Student: The target is the ribonuclease P protein component from Cytophagales: MKEQEYKSLPATFSKSERLKRDKRIKELFQKGSSFFLYPLLIKYMESPVPEGVNQILFSVSKKNFKRAVDRNLLRRRMFEAYRLHKHTLRSLPDQENFLLIAYIYVGKEKATYQLIERQLIAALKRLNDVKSAKT

The starting minibinder is: HELTPREKLRQEAKKEFRKLLKAYDKNETSEEDLEEKVKEFVKKGLTEQEAMNILTMQAYELNSEKLYKAVGRLQDKFEKEENQ

Predicted complex (target, then binder):
Amino acid sequence: MKEQEYKSLPATFSKSERLKRDKRIKELFQKGSSFFLYPLLIKYMESPVPEGVNQILFSVSKKNFKRAVDRNLLRRRMFEAYRLHKHTLRSLPDQENFLLIAYIYVGKEKATYQLIERQLIAALKRLNDVKSAKT
Amino acid sequence: HELTPREKLRQEAKKEFRKLLKAYDKNETSEEDLEEKVKEFVKKGLTEQEAMNILTMQAYELNSEKLYKAVGRLQDKFEKEENQ
Repeated sequence: MKEQEYKSLPATFSKSERLKRDKRIKELFQKGSSFFLYPLLIKYMESPVPEGVNQILFSVSKKNFKRAVDRNLLRRRMFEAYRLHKHTLRSLPDQENFLLIAYIYVGKEKATYQLIERQLIAALKRLNDVKSAKT
Repeated sequence: HELTPREKLRQEAKKEFRKLLKAYDKNETSEEDLEEKVKEFVKKGLTEQEAMNILTMQAYELNSEKLYKAVGRLQDKFEKEENQ
């Protein structure tokens, strides 16, 4: 009992947390709310998610970065920042709605991990404020 | 099959915002004109959040840093007005 309370849990990201279903992605981009935290664009919406978790996608435009290695680097930076800091998102008991979130890299240059992390932390704080404004 | 009035309004906003953003990118209009267009569609029945989301996504599709910054400033301005 006491040993479980003292152990830290690893920061994880399960397959169920990946936003992959085309219908959900289309609805997010059509109806979701958005804000800029340059170099990120964040789109989000509440949705019934049978998997019982928030679902996330990370996107980098081929228009801005022709090389796959550059796009993969930026996606990995956003992914790591989310994985390490997602615990700050509040969850409610008996929650039926979860967030669908797209983190979209809109910068023209490869931002450092530190800048991406700072902006992703700020995005999580703003997402918490949106959840707190509802009953 | 016909679009609902709200779906038609969103489509109209999309077309008008894209047109005005292209003009802004060419220095043919002002940030104040963007703001006025957003307020026009709010008067027509969109929420401010809906209108700003449509504007944001049109700026994203046009892939212009100038537009991202202009839309970001409008977002900040509307947030300040809400807090005052």

Tutor: Every structure and change in binding discussed here is a computed prediction, not a measurement.

Student: If we make G72N in the binder, do we lose affinity?

Tutor: No, predicted affinity is about the same. Gly72, in helix 4, only grazes the target's Phe36. Asparagine rests against that ring without evident benefit, so the starting design remains the template, our best so far.

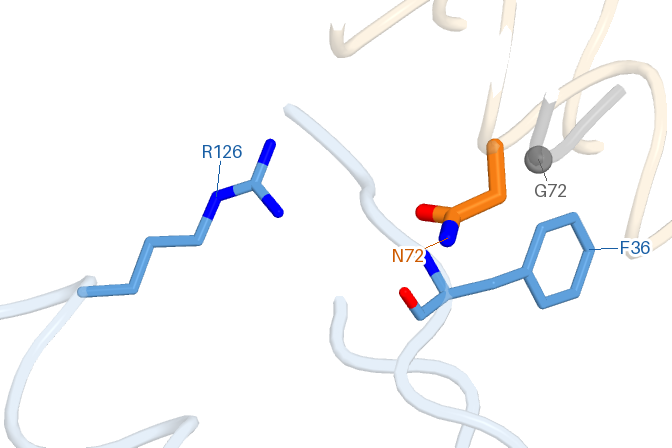
G72N near the target's Phe36 and Arg126, with the old residue gray, the new one orange and target residues blue. In every panel, a dashed line is a polar contact in that particular model; only those that persist from model to model count as bonds in the text.

Student: Would Y68M disrupt binding to the target?

Tutor: No, it greatly enhances predicted binding. Like the tyrosine, Met68 in helix 4 lies against the target's Phe36, Tyr38 and Val106. The binder's Tyr60 trades the target's Ile104 for Phe36, while its Lys69 and Glu79 settle against the target's Tyr38 and Arg126, respectively. Perhaps flexible methionine lets the helices seat better. This becomes the template.

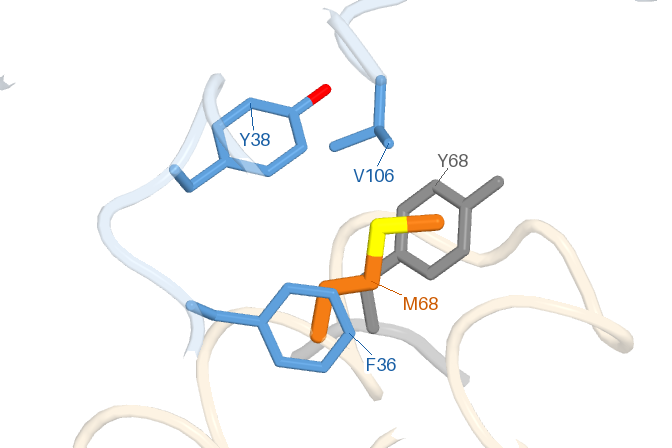
Y68M with the target's Phe36, Tyr38 and Val106.

Student: Does the M68I, V71L mutant bind more tightly than the template?

Tutor: No, far less tightly in the prediction. Ile68 keeps methionine's partners, and Leu71 touches the target's Phe36 as valine did. Shape may matter, but the contacts don't explain the loss or single out either mutation.

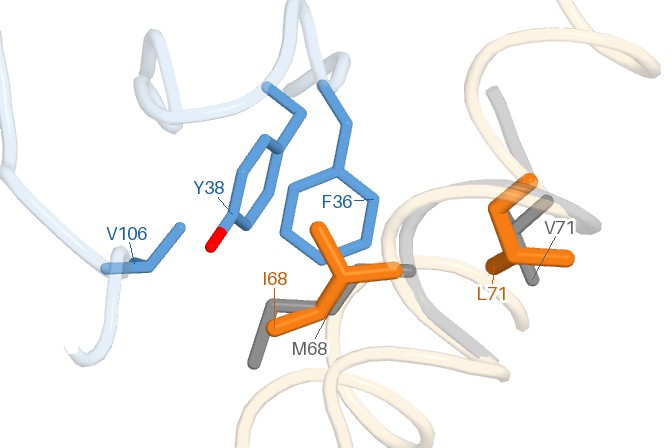
M68I and V71L with the target's Phe36, Tyr38 and Val106.

Student: My colleague thinks N53P with Y60K binds more poorly. Is that true?

Tutor: Yes, predicted binding is much poorer, with no reliable pose. In helix 3, Asn53 hydrogen-bonds to the target's Gly32 and Ser34, and Tyr60 covers its Phe36, Leu41 and Val106. Proline could distort the helix, while lysine would bring charge to a hydrophobic patch.

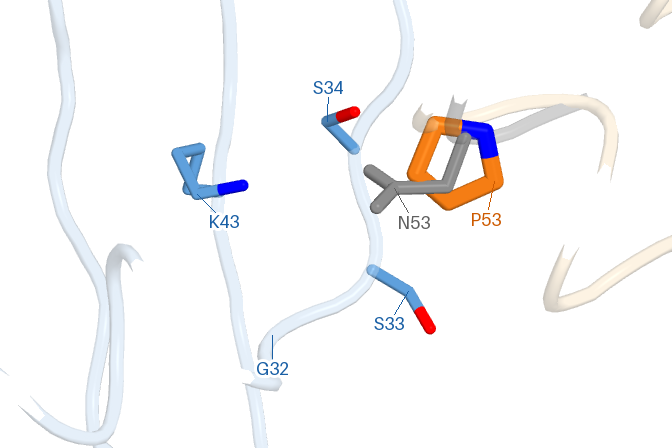
N53P overlaid on the template's pose, near the target's Gly32, Ser33, Ser34 and Lys43.

Student: If we make N63L and K69L, do we lose affinity?

Tutor: Yes, predicted affinity falls sharply, and the binder's placement becomes uncertain. Its loop residue Asn63 hydrogen-bonds to the target's Asn64 and, through backbone, Lys108. Its Lys69 leans on the target's Tyr38. Leucine's side chain cannot hydrogen-bond, though either mutation could be responsible.

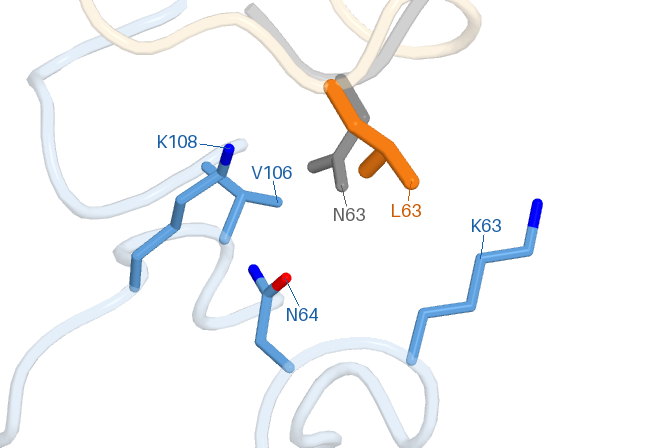
N63L near the target's Lys63, Asn64, Val106 and Lys108.

Student: Would Y60V with Q75K disrupt binding?

Tutor: Yes, severely, by prediction. The smaller Val60 keeps the target's Phe36 and Val106 but misses Leu41. Gln75 touched the target's Phe35 and hydrogen-bonded to its Phe36 backbone; Lys75 bonds to its Ser34 backbone instead. The binder's Ala59 also leaves Phe36. Thinner hydrophobic coverage may contribute.

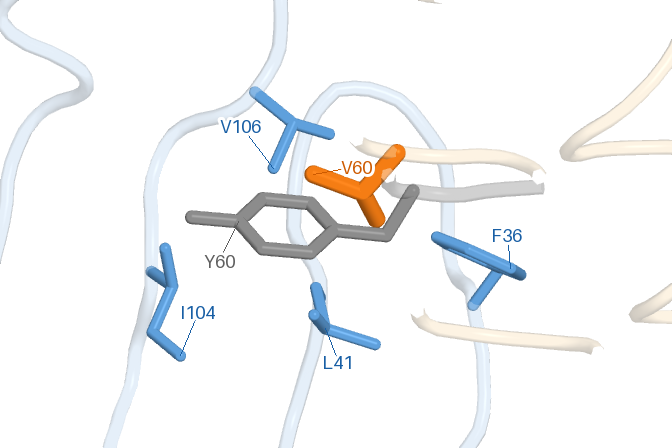
Y60V with the target's Phe36, Leu41, Ile104 and Val106.

Student: Does the Y60D, E61D mutant bind more tightly than the template?

Tutor: No, predicted binding is far weaker, and no convincing complex forms. The binder's Glu61 only brushes the target's Lys63, so I suspect the swap of Tyr60's ring for a charge on the hydrophobic patch, although this pair cannot prove it.

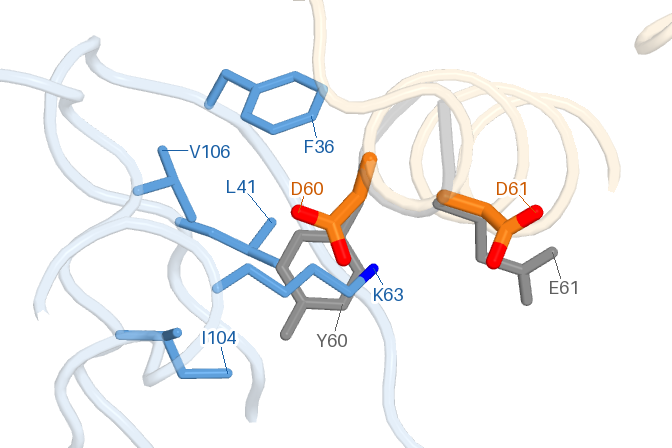
Y60D and E61D overlaid on the template's pose, near the target's Phe36, Leu41, Lys63, Ile104 and Val106.

Student: Is my colleague right that G72N, now alongside Met68, binds more poorly?

Tutor: Yes, predicted binding is weaker. Where glycine hardly touched the target's Phe36, asparagine contacts it and hydrogen-bonds to its backbone. That doesn't explain the decline, but a mutation that was neutral in one template need not be in another.

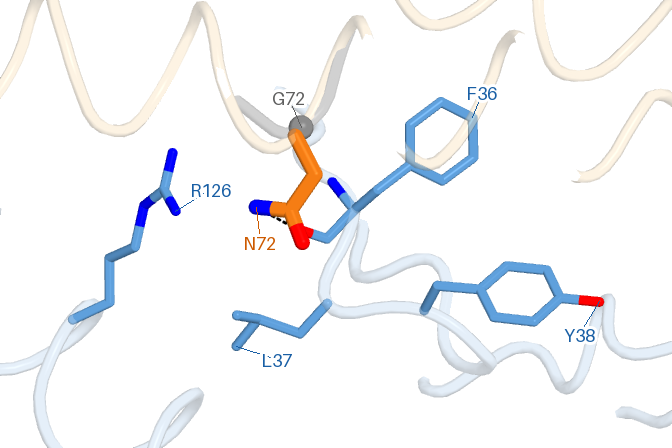
G72N with the target's Phe36, Leu37, Tyr38 and Arg126.

Student: If we make N63S, do we lose affinity?

Tutor: Yes, predicted affinity drops steeply. Ser63 retains the backbone hydrogen bond to the target's Lys108 but loses the bond to its Asn64. This single mutation suggests that asparagine's longer reach and amide matter.

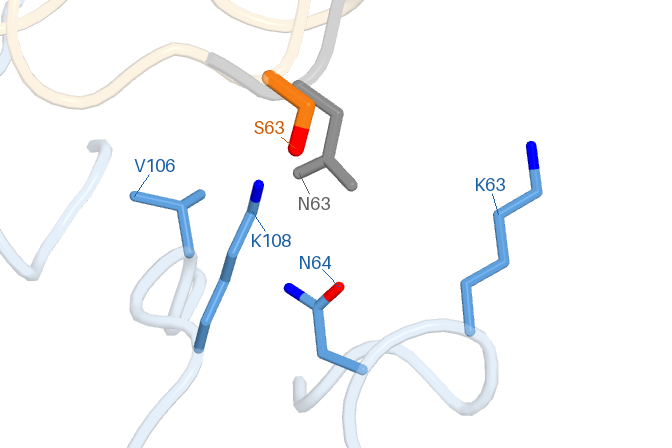
N63S near the target's Lys63, Asn64, Val106 and Lys108.

Student: Would V71M disrupt binding?

Tutor: Yes, modelled binding suffers badly. Met71 still touches the target's Phe36, but the binder's Ala59 and Tyr60 lose that ring, and its Glu79 no longer rests on the target's Arg126. The longer side chain probably crowds its neighbours.

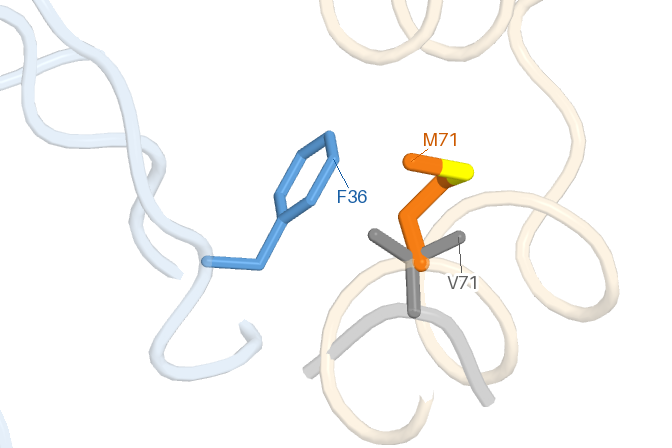
V71M beside the target's Phe36.

Student: Does the N63E, V71F mutant bind more tightly than the template?

Tutor: No, much less tightly, as computed. Glu63 exchanges asparagine's hydrogen bonds for a salt bridge with the target's Lys63. Phe71 reaches the target's Phe35 as well as Phe36, but the binder's Tyr60 loses Phe36, and its Asp76 loses a salt bridge to the target's Arg126. The new contacts apparently don't compensate.

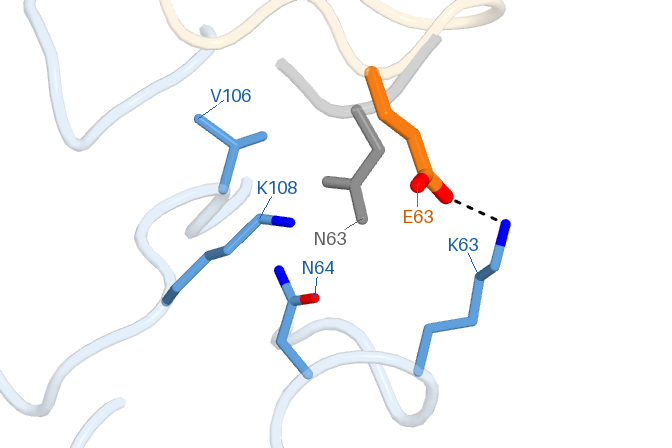
N63E with the target's Lys63, Asn64, Val106 and Lys108.

Student: My colleague expects Q75D with D76E to bind more poorly. What is your opinion?

Tutor: It is predicted to bind more strongly. Asp75 gives up glutamine's contacts with the target's Phe35 and Phe36 and takes over the salt bridge to Arg126, leaving the binder's Glu76 without a steady partner. Position 75 may present the charge better, though the mutations came together. Both enter the template.

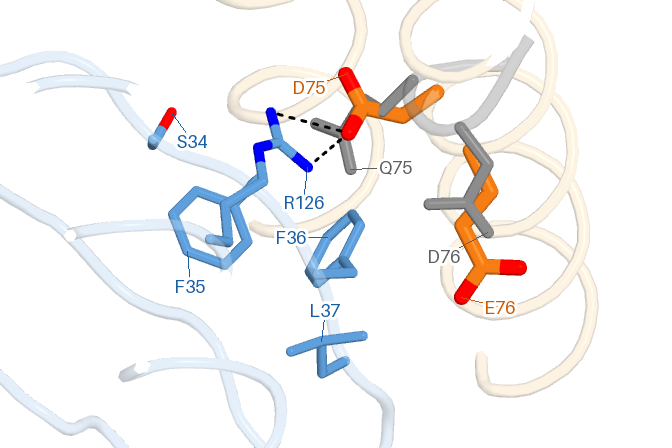
Q75D and D76E with the target's Ser34, Phe35, Phe36, Leu37 and Arg126.

Student: If we make N63G and E76N, do we lose affinity?

Tutor: Yes, a large loss is predicted. Gly63 forfeits both hydrogen bonds and scarcely meets the target's Lys108. Position 76 has no lasting contact before or after, so the loop mutation is the likelier cause.

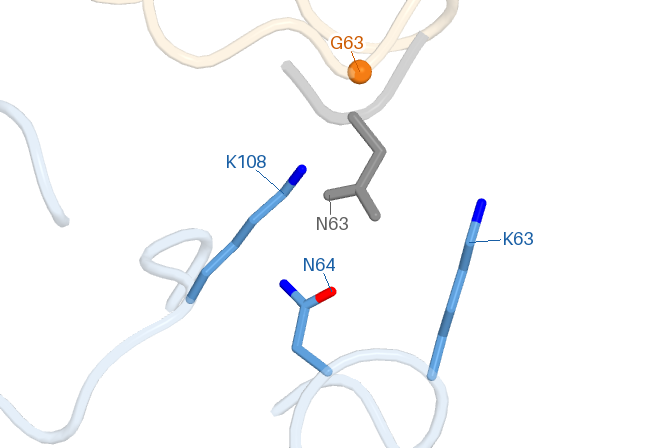
N63G near the target's Lys63, Asn64 and Lys108.

Student: Would E61R with E65Y disrupt binding?

Tutor: Yes, predicted binding is heavily disrupted. Arg61 loses glutamate's faint contact with the target's Lys63. Tyr65 keeps the target's Tyr38 and adds Lys108, but the binder's Asn63 loses its backbone bond to that lysine. Removing two acids near target lysines may also hurt.

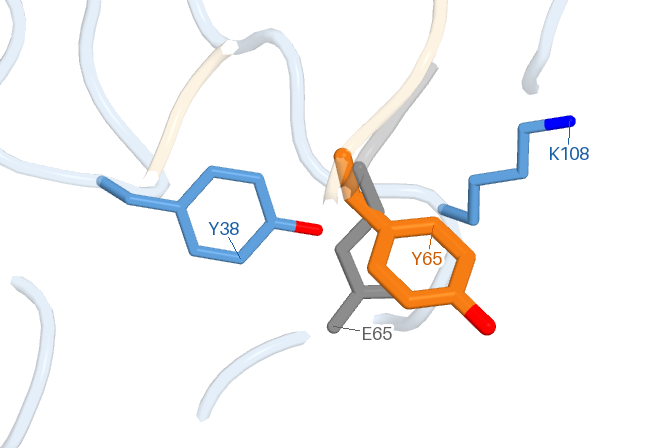
E65Y with the target's Tyr38 and Lys108.

Student: Does the K80E mutant bind more tightly than the template?

Tutor: No, less tightly in the prediction. Neither residue at this helix 4 position steadily touches the target, so the contacts offer no explanation.

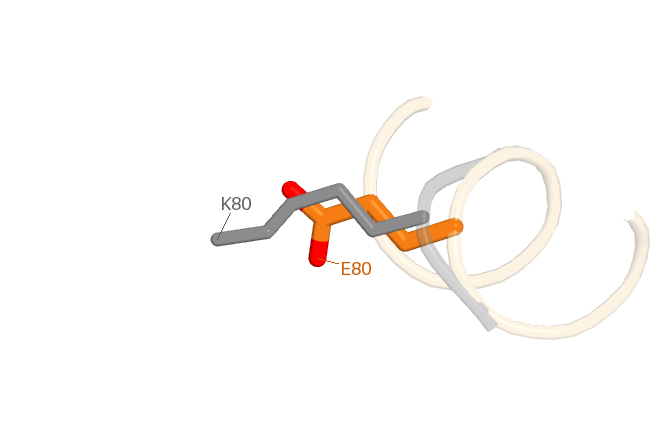
K80E, with no target residue close enough to be drawn.

Student: Is it true, as my colleague thinks, that N53A with E65R binds more poorly?

Tutor: Yes, far more poorly by prediction, with no dependable pose. Asn53 touches the target's Ser33 and hydrogen-bonds to its Ser34 backbone, a bond alanine's side chain cannot make. Arg65 reverses a charge beside the target's Tyr38. Either could matter.

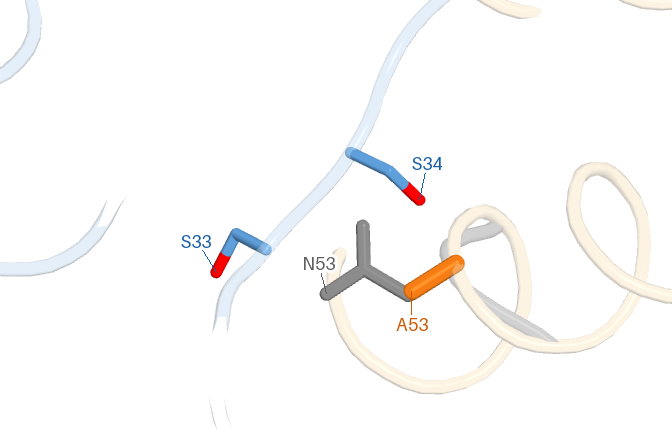
N53A overlaid on the template's pose, near the target's Ser33 and Ser34.

Student: If we make A59E, do we lose affinity?

Tutor: Yes, predicted affinity plunges, and the pose is unresolved. Ala59, in helix 3, sits against the target's Phe36, where a larger, charged side chain probably cannot fit.

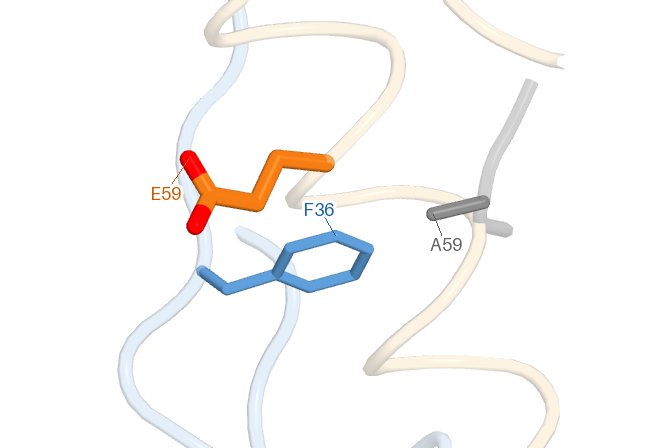
A59E overlaid on the template's pose, beside the target's Phe36.

Student: Would Q49K with N53D disrupt binding?

Tutor: No, it enhances predicted binding. Gln49 hydrogen-bonded to the target's Ser33 and Tyr44; Lys49 bonds to its Ser34 backbone, despite lying near the positive Arg126. Asp53 keeps asparagine's contacts and adds a hydrogen bond to Ser33. That network may explain the gain, but neither mutation can be credited alone. Both are kept.

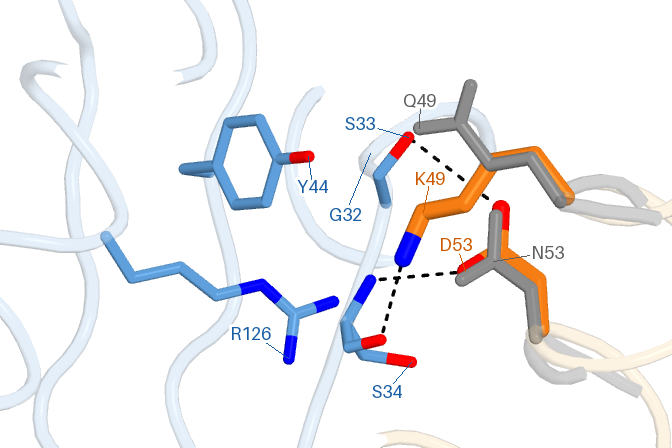
Q49K and N53D with the target's Gly32, Ser33, Ser34, Tyr44 and Arg126.

Student: Which design is best overall?

Tutor: That last mutant, carrying Q49K, N53D, Y68M, Q75D and D76E, has a confidently modelled interface and is predicted to bind far better than the start: HELTPREKLRQEAKKEFRKLLKAYDKNETSEEDLEEKVKEFVKKGLTEKEAMDILTMQAYELNSEKLMKAVGRLDEKFEKEENQ

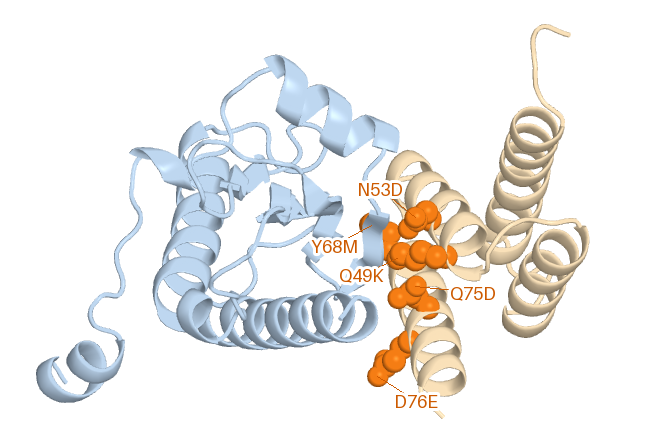
The final complex, with the target pale blue, the binder pale orange and side chains that differ from the start as orange spheres.

Student: What does this target want from a binder?

Tutor: The predictions favor a snug hydrophobic fit around the target's Phe36 and neighbouring Tyr38, Leu41 and Val106. The binder supplies small Ala59, compact Val71, aromatic Tyr60 and flexible Met68.

Around that core, they favor polar binder residues: Asn63 for the target's Asn64 and Lys108, Lys49 with Asp53 for its Ser33 and Ser34, and the acids Asp75 and Glu79 for its Arg126.

Avoid extra bulk at binder positions 59 and 71, and replacing Asn63. Charged or smaller residues at 60, and losing the hydrogen-bonding side chain at 53, also look unfavorable, though these appear only in paired mutations.